Designing a minibinder against a Saccharopolyspora protease inhibitor

The binder covers a surface of the Saccharopolyspora protease inhibitor made of an exposed loop, a neighbouring strand and one spot on a helix. This surface mixes hydrophobic side chains with acidic ones. All structures and binding effects described here are predicted by computation, and none is a laboratory measurement.

Target sequence: MTATRLIGHIASAALLTTAAALVPLAAGAATMPEVAASSLNLTVTGQPGTAQFRSAVLTCEPTGGTHPNAPAACENLTGVNGDFQELTKEPAPAMCTLDLKQVTLRATGTWRGKPVNFEREFANVCVAKSHTGEVFSF

Starting binder, 94 residues: NEKKKEREKKLEKVLRRLFPDGKYPIEHDPELKEKLKNMSKDEKIEFRIKYAQVLINITIKNLKNELKETKDEKEKEKIKKKIKEFEELKKELN

Predicted complex (target, then binder):
Amino acid sequence: MTATRLIGHIASAALLTTAAALVPLAAGAATMPEVAASSLNLTVTGQPGTAQFRSAVLTCEPTGGTHPNAPAACENLTGVNGDFQELTKEPAPAMCTLDLKQVTLRATGTWRGKPVNFEREFANVCVAKSHTGEVFSF
Amino acid sequence: NEKKKEREKKLEKVLRRLFPDGKYPIEHDPELKEKLKNMSKDEKIEFRIKYAQVLINITIKNLKNELKETKDEKEKEKIKKKIKEFEELKKELN
Repeated sequence: MTATRLIGHIASAALLTTAAALVPLAAGAATMPEVAASSLNLTVTGQPGTAQFRSAVLTCEPTGGTHPNAPAACENLTGVNGDFQELTKEPAPAMCTLDLKQVTLRATGTWRGKPVNFEREFANVCVAKSHTGEVFSF
Repeated sequence: NEKKKEREKKLEKVLRRLFPDGKYPIEHDPELKEKLKNMSKDEKIEFRIKYAQVLINITIKNLKNELKETKDEKEKEKIKKKIKEFEELKKELN
């Protein structure tokens, strides 16, 4: 006479519910926003007593910020690996005026994780732009 | 006048140092043309001396700012030598 009392084992199969299927979907929904490799605050300031002040935010990798031509500015900076002293070393073009309307260019922030703190004065905005390509053209 | 010729020589020395490639900025801008067109020879020389003095001051200021951000000791010494040179040129142009 069989005394096999294995009646409870069928109910155990109901415990294999589906919780594992929700974990991968929740992980997929938690994507992090991409952080730019470089982020710079750029300013152009005129002499005291003038109203001349302009500013832009520039991000690179990915390209963005408030800069009106961020792709070209990022390309200029990539060419010098974010070295603003190297960016500005080129001689002034022969076509700029000799007018003395001095401007100060500033850049602060980071370039690929390296701190940037740059300041340089130029005789006028024409000379300043000629040394900086698109970077300070705003 | 001998004093005028000496001032012109000092100006030329300073301009060649400020623009070592010999490309002293020549302006075709109507504003600059208007300023210069009615100046005498002596007035043009004095205008250029004043301009050179401002450029020397800008150059010294920029070198001092670069020095503050420079970490490499060899590069620091190069910048200090340039500052000294431009400070001497400033004295010559007085």

Initially, a binder loop and helix 2 meet target residues Thr97 to Asp99, while the binder's helix 3 runs from target Leu98 and Leu100 to the strand carrying Asn117 and Glu121. Each round makes replacements in the current lead, the best binder so far, beginning with this starting design.

Round 1. One would expect the Tyr51Arg variant to bind far more weakly than the current lead. The binder's Tyr51, on helix 3, rests against target Leu98 and Leu100 and hydrogen-bonds to the Leu98 backbone. With arginine, no reliable complex emerges, probably because a flexible, charged side chain cannot stand in for a ring between leucines.

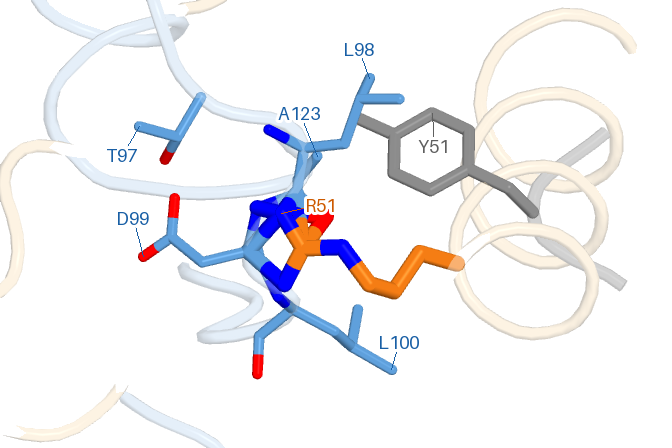
Tyr51Arg beside target Leu98 and Leu100, with the old side chain gray, the new one orange and target residues blue. These views use one predicted model apiece and draw its polar contacts as dashes; the text follows the consensus of the predictions, so the two can differ.

Round 2. Following Asp29Ser, the complex shows essentially unchanged predicted binding. Either side chain at this binder loop position touches target Thr97, so the acid seems dispensable. A distant hydrogen bond from binder Glu69 to target Asn117 disappears without evident cost. The current lead stays.

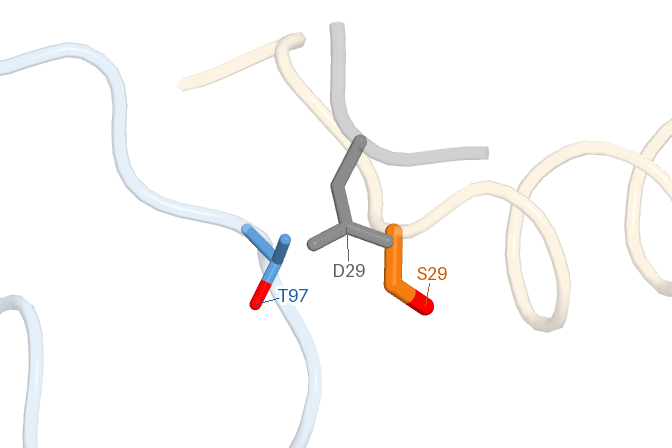
Asp29Ser beside target Thr97.

Round 3. With Asp29Glu + Leu32Tyr + Ile58Val + Lys61Val in place, the binder is predicted to underperform the current lead badly. The original residues contact target Thr97, Leu98, Glu121 and Ala123, with binder Lys61 forming a salt bridge to Glu121. The variant has no dependable docking position. Losing that charge pair is a plausible cause, but four simultaneous changes prevent assigning blame.

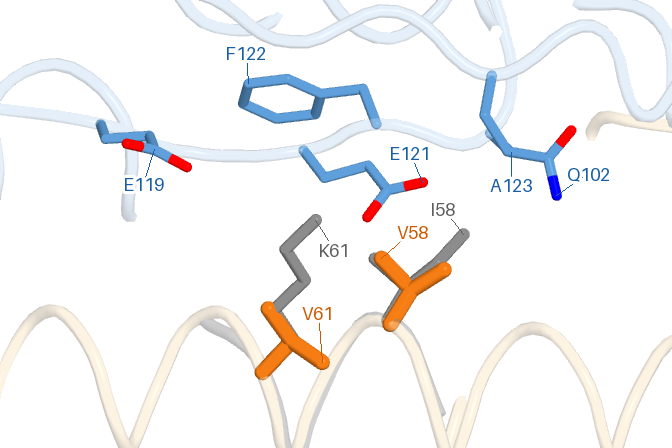
Ile58Val + Lys61Val near target Glu121 and Ala123, overlaid on the earlier design's pose.

Round 4. The computed affinity of Glu31Gly + Ile45Val + Tyr51His + Val54Asp comes out far behind the current lead's, and its placement is uncertain. Removing binder Glu31 should ease repulsion from target Asp99, and Ile45 has no lasting target contact. However, binder Tyr51 and Val54 both cover target Leu100, and making them more polar may spoil that hydrophobic patch.

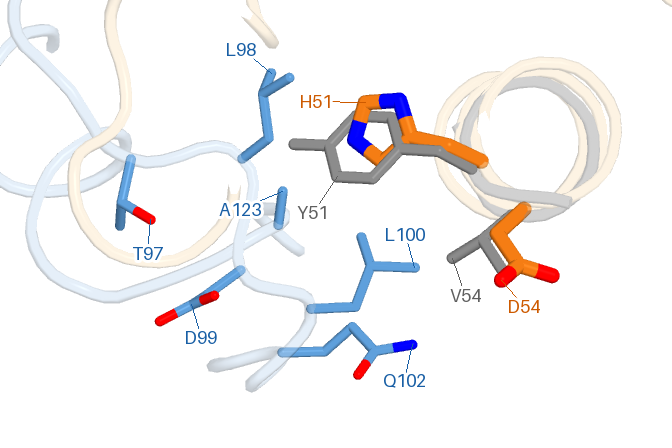
Tyr51His + Val54Asp near target Leu98, Leu100 and Gln102, overlaid on the earlier design's pose.

Round 5. With Gly22Lys + His28Tyr + Asp29Ser + Leu32Gln in place, predicted binding is stronger than for the current lead. In the binder loop, Lys22 stays clear of the target, Tyr28 gains contact with target Leu98, and Ser29 adds a hydrogen bond to target Asp99. On helix 2, Gln32 keeps leucine's contact with Leu98 and also bonds to its backbone, as does the backbone of binder Glu27. Serine alone was neutral, so the gain presumably needs at least one of the others. All four are carried forward.

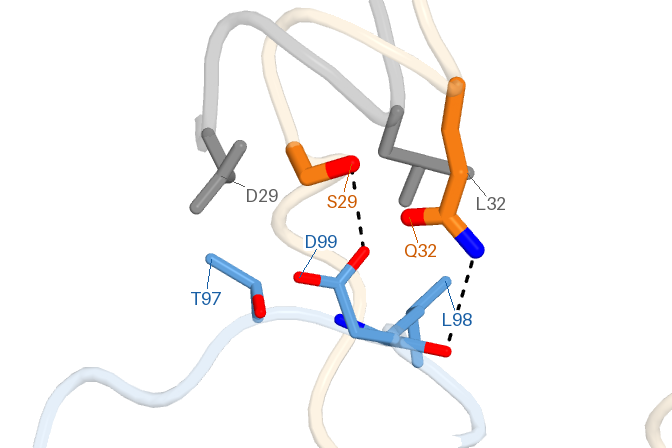
Asp29Ser + Leu32Gln near target Thr97, Leu98 and Asp99, with the old binder overlaid on the new pose.

Round 6. The prediction is that Lys61Phe greatly weakens binding relative to the current lead. On helix 3, the salt bridge to target Glu121 gives way to a ring lying against target Glu119 and Glu121. Binder Ile58 and Asn65 gain contacts, while Glu69 loses its hydrogen bond. Extra packing apparently cannot replace a positive charge beside two acids.

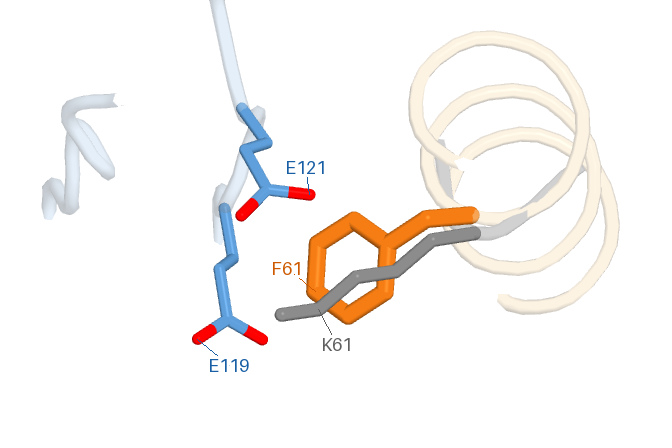
Lys61Phe beside target Glu119 and Glu121.

Round 7. One would expect Lys61Tyr to bind much more weakly than the current lead. The salt bridge to target Glu121 is again removed, and this time no credible complex is found. Tyrosine can donate a hydrogen bond but is uncharged, which strengthens the inference that charge matters here.

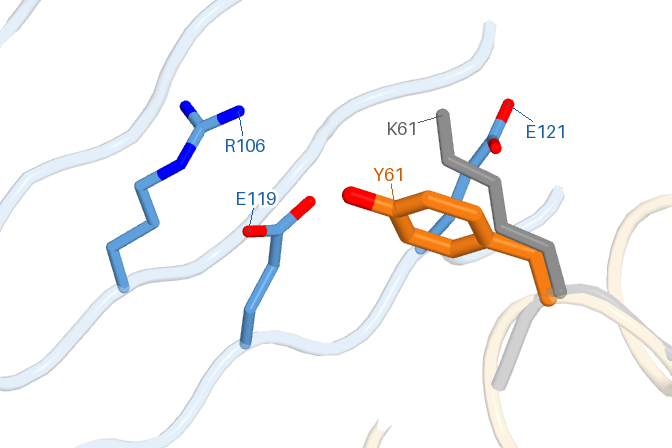
Lys61Tyr near target Glu119 and Glu121, overlaid on the earlier design's pose.

Round 8. Following Tyr28Phe + Tyr51Val + Lys61Tyr + Glu69Gln, predicted binding is severely impaired, with no settled binding arrangement. The changes affect both binder rings on target Leu98, the salt bridge to Glu121 and the hydrogen bond to Asn117. Lys61Tyr was very damaging alone, so little can be learned about the other three.

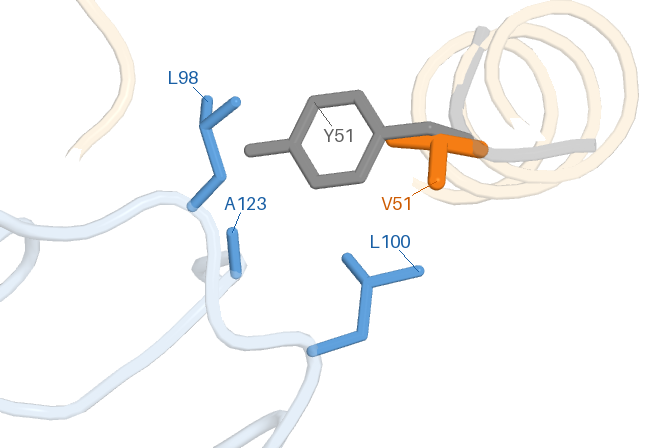
Tyr51Val near target Leu98 and Leu100, overlaid on the earlier design's pose.

Round 9. With Glu27Tyr in place, the modelled binder appears to match the current lead. This loop residue keeps its backbone hydrogen bond to target Leu98, and the ring adds contact with target Met95. The position seems to work mainly through its backbone, which both residues supply. Glu27 is retained.

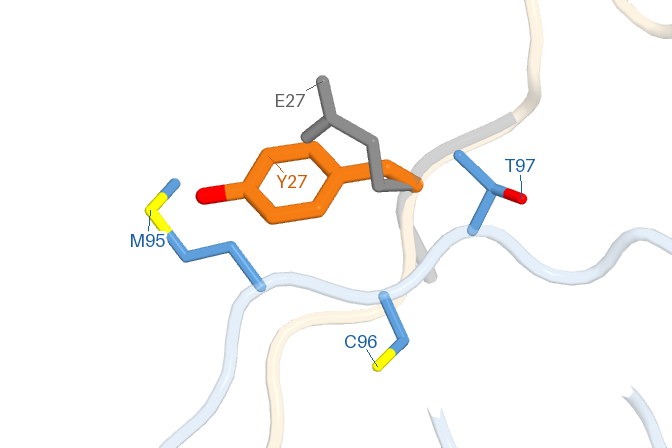
Glu27Tyr beside target Met95, Cys96 and Thr97.

Round 10. The predicted affinity of Leu55Val comes out behind the current lead's. Binder Leu55, on helix 3, only grazes target Ala123, and valine makes no persistent contact. So small a difference hardly explains the result, although valine's lower preference for helices could contribute.

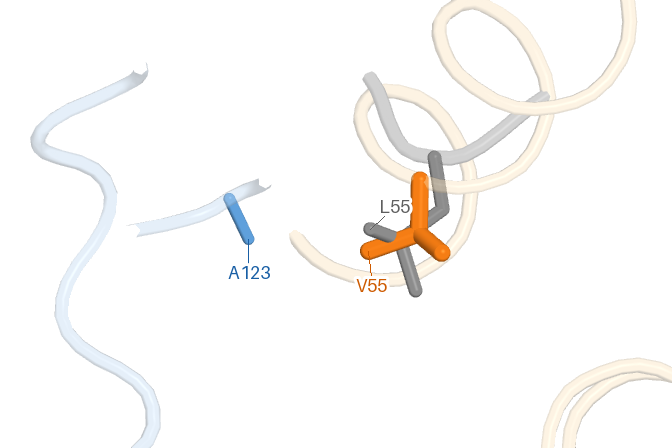
Leu55Val near target Ala123.

Round 11. With Asn62Tyr in place, computed binding is far weaker than for the current lead. Binder Asn62, on helix 3, sits against target Arg120 and Glu121 and hydrogen-bonds to the Glu121 backbone. Tyrosine leaves the complex poorly defined, perhaps because its bulky ring cannot fit where a compact amide meets the strand.

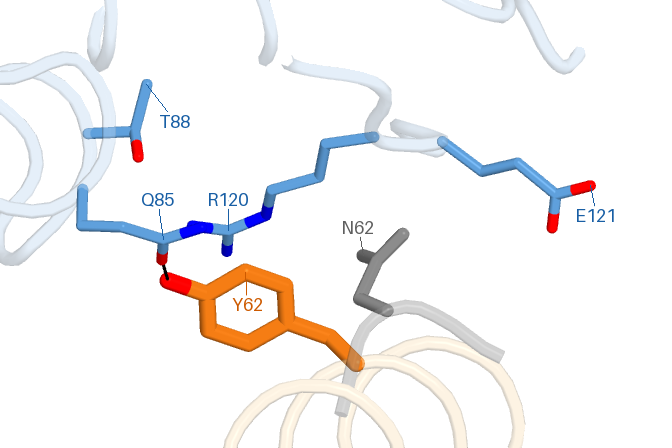
Asn62Tyr beside target Arg120 and Glu121.

Round 12. The expectation is that Tyr28Leu + Leu55Met + Lys61Leu + Glu69Leu sharply weakens binding. No trustworthy docking remains. Leucines replace a ring on target Leu98 and the polar partners of target Glu121 and Asn117, while methionine alters the faint Ala123 contact. The result fits the earlier losses of binder Lys61 without isolating that cause.

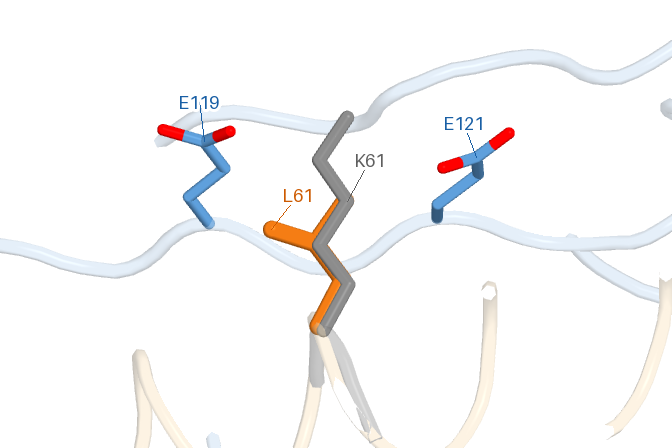
Lys61Leu near target Glu119 and Glu121, overlaid on the earlier design's pose.

Round 13. One would expect Ile26Asn + Glu27Phe + Leu55Tyr + Asn62Asp to bind far more weakly than the current lead. The first two positions adjoin target Leu98, and the third lies by Ala123. The variant cannot be placed with confidence. One suspect is binder Asp62, which trades a hydrogen-bond donor for a negative charge near target Glu121.

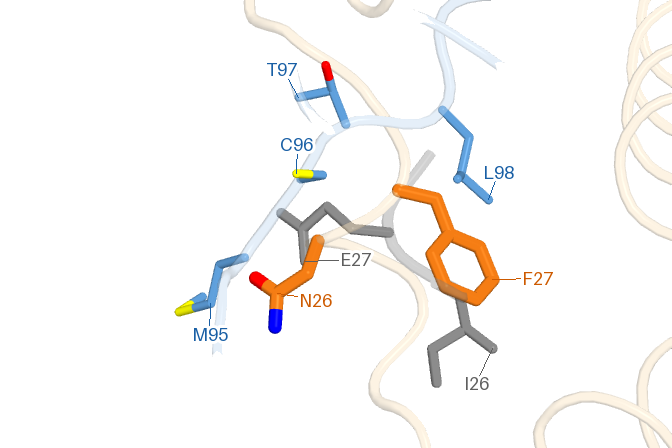
Ile26Asn + Glu27Phe beside the target loop from Met95 to Leu98.

Round 14. Following Gln32Tyr + Tyr51His + Ile58Gln + Glu66Leu, predicted binding is heavily impaired and no convincing complex forms. Binder Gln32 had bonded to the target's Leu98 backbone, Tyr51 covered Leu98 and Leu100, Ile58 touched Glu121, and Glu66 touched Gln85. With changes spread across the interface, their effects cannot be separated.

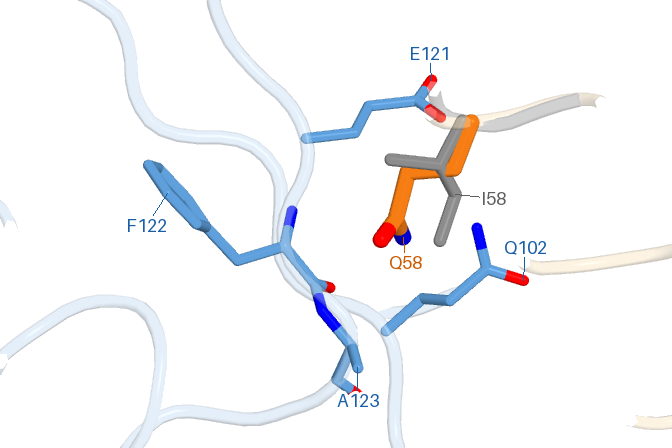
Ile58Gln near target Gln102, Glu121 and Ala123.

Round 15. With Glu69His in place, the binder is predicted to underperform the current lead. Glutamate on helix 3 touches and hydrogen-bonds to target Asn117, whereas histidine only brushes it. The looser contact may be responsible, though the hydrogen bond also vanished in round 2 without a penalty.

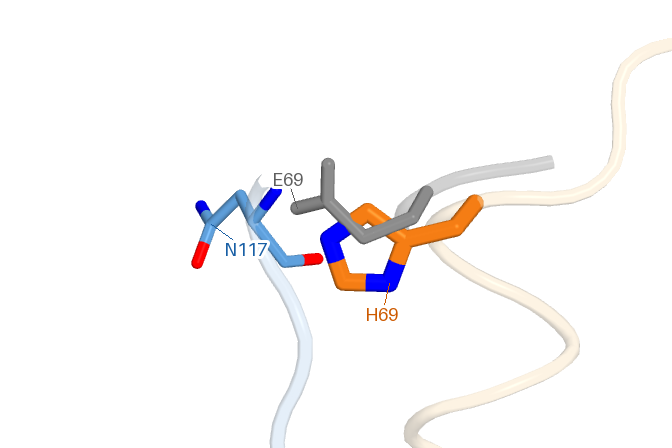
Glu69His beside target Asn117.

Round 16. The computed affinity of Ile26Gly comes out ahead of the current lead's. Isoleucine in this binder loop skims target Leu98, and glycine lightly touches both Cys96 and Leu98. The notable changes are nearby: binder Glu27 gains a backbone hydrogen bond with target Cys96, and Gln32 now contacts target Asp99. Glycine's small size and flexibility probably let the two loops pair more closely. The replacement is carried forward.

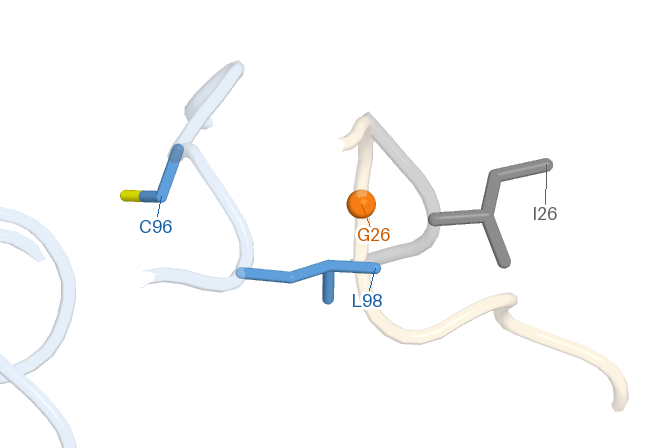
Ile26Gly beside target Cys96 and Leu98.

Round 17. With Gly26Asn + Tyr28Phe + Glu31Ala + Gln32Asn in place, predicted binding is weaker than for the current lead. Binder Phe28 still covers target Leu98, and Ala31 removes a like charge near target Asp99. However, the shorter Asn32 bonds to Asp99 instead of the Leu98 backbone. Binder Glu27 also loses its bond to target Cys96, consistent with glycine's proposed role, and Ser29 leaves target Thr97. No single replacement can be blamed.

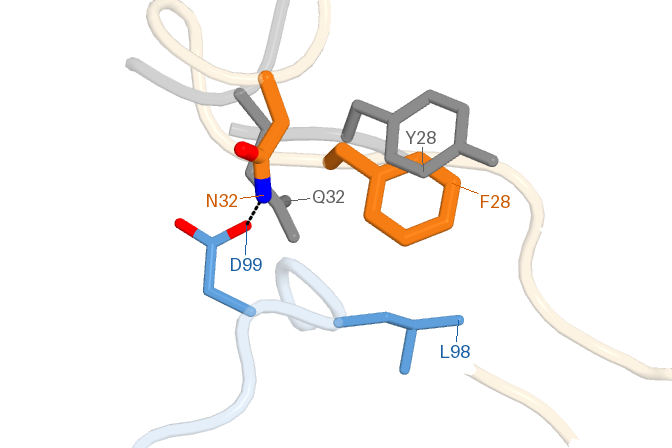
Tyr28Phe + Gln32Asn beside target Leu98 and Asp99.

The best design overall comes from round 16. It carries Gly22Lys + Ile26Gly + His28Tyr + Asp29Ser + Leu32Gln, has a confidently modelled interface, and is predicted to bind far better than the starting design.

Final binder: NEKKKEREKKLEKVLRRLFPDKKYPGEYSPEQKEKLKNMSKDEKIEFRIKYAQVLINITIKNLKNELKETKDEKEKEKIKKKIKEFEELKKELN

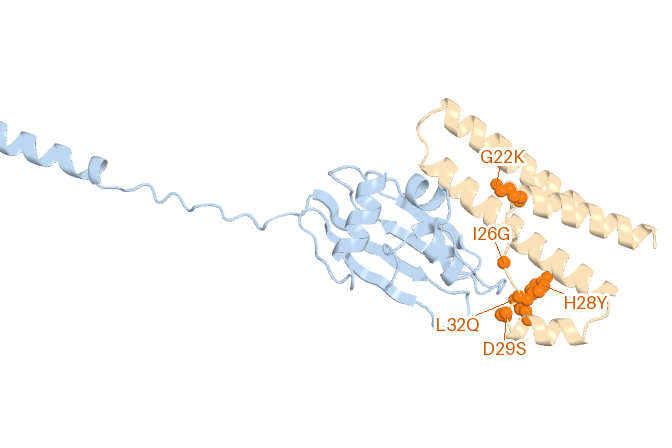
The whole final complex, with the target pale blue, the binder pale orange and side chains that differ from the start as orange spheres.

At the target loop, the predictions favor covering the leucines while hydrogen-bonding to the exposed backbone. Binder Pro25, Tyr28 and Tyr51 surround target Leu98, and Tyr51 and Val54 cover Leu100. Glycine at binder position 26 appears to help position 27, which accepts glutamate or tyrosine, pair with the target backbone. Binder Ser29 and Gln32 supply neutral hydrogen-bonding groups, although their benefit is seen only within a combination.

Along the target strand, the predictions favor a positive charge at binder position 61 opposite target Glu121, a compact amide at 62 for the strand's backbone, and glutamate over histidine at 69 beside target Asn117. They argue against uncharged replacements for binder Lys61, a bulky ring at 62, arginine in place of Tyr51, and shortening Leu55 to valine.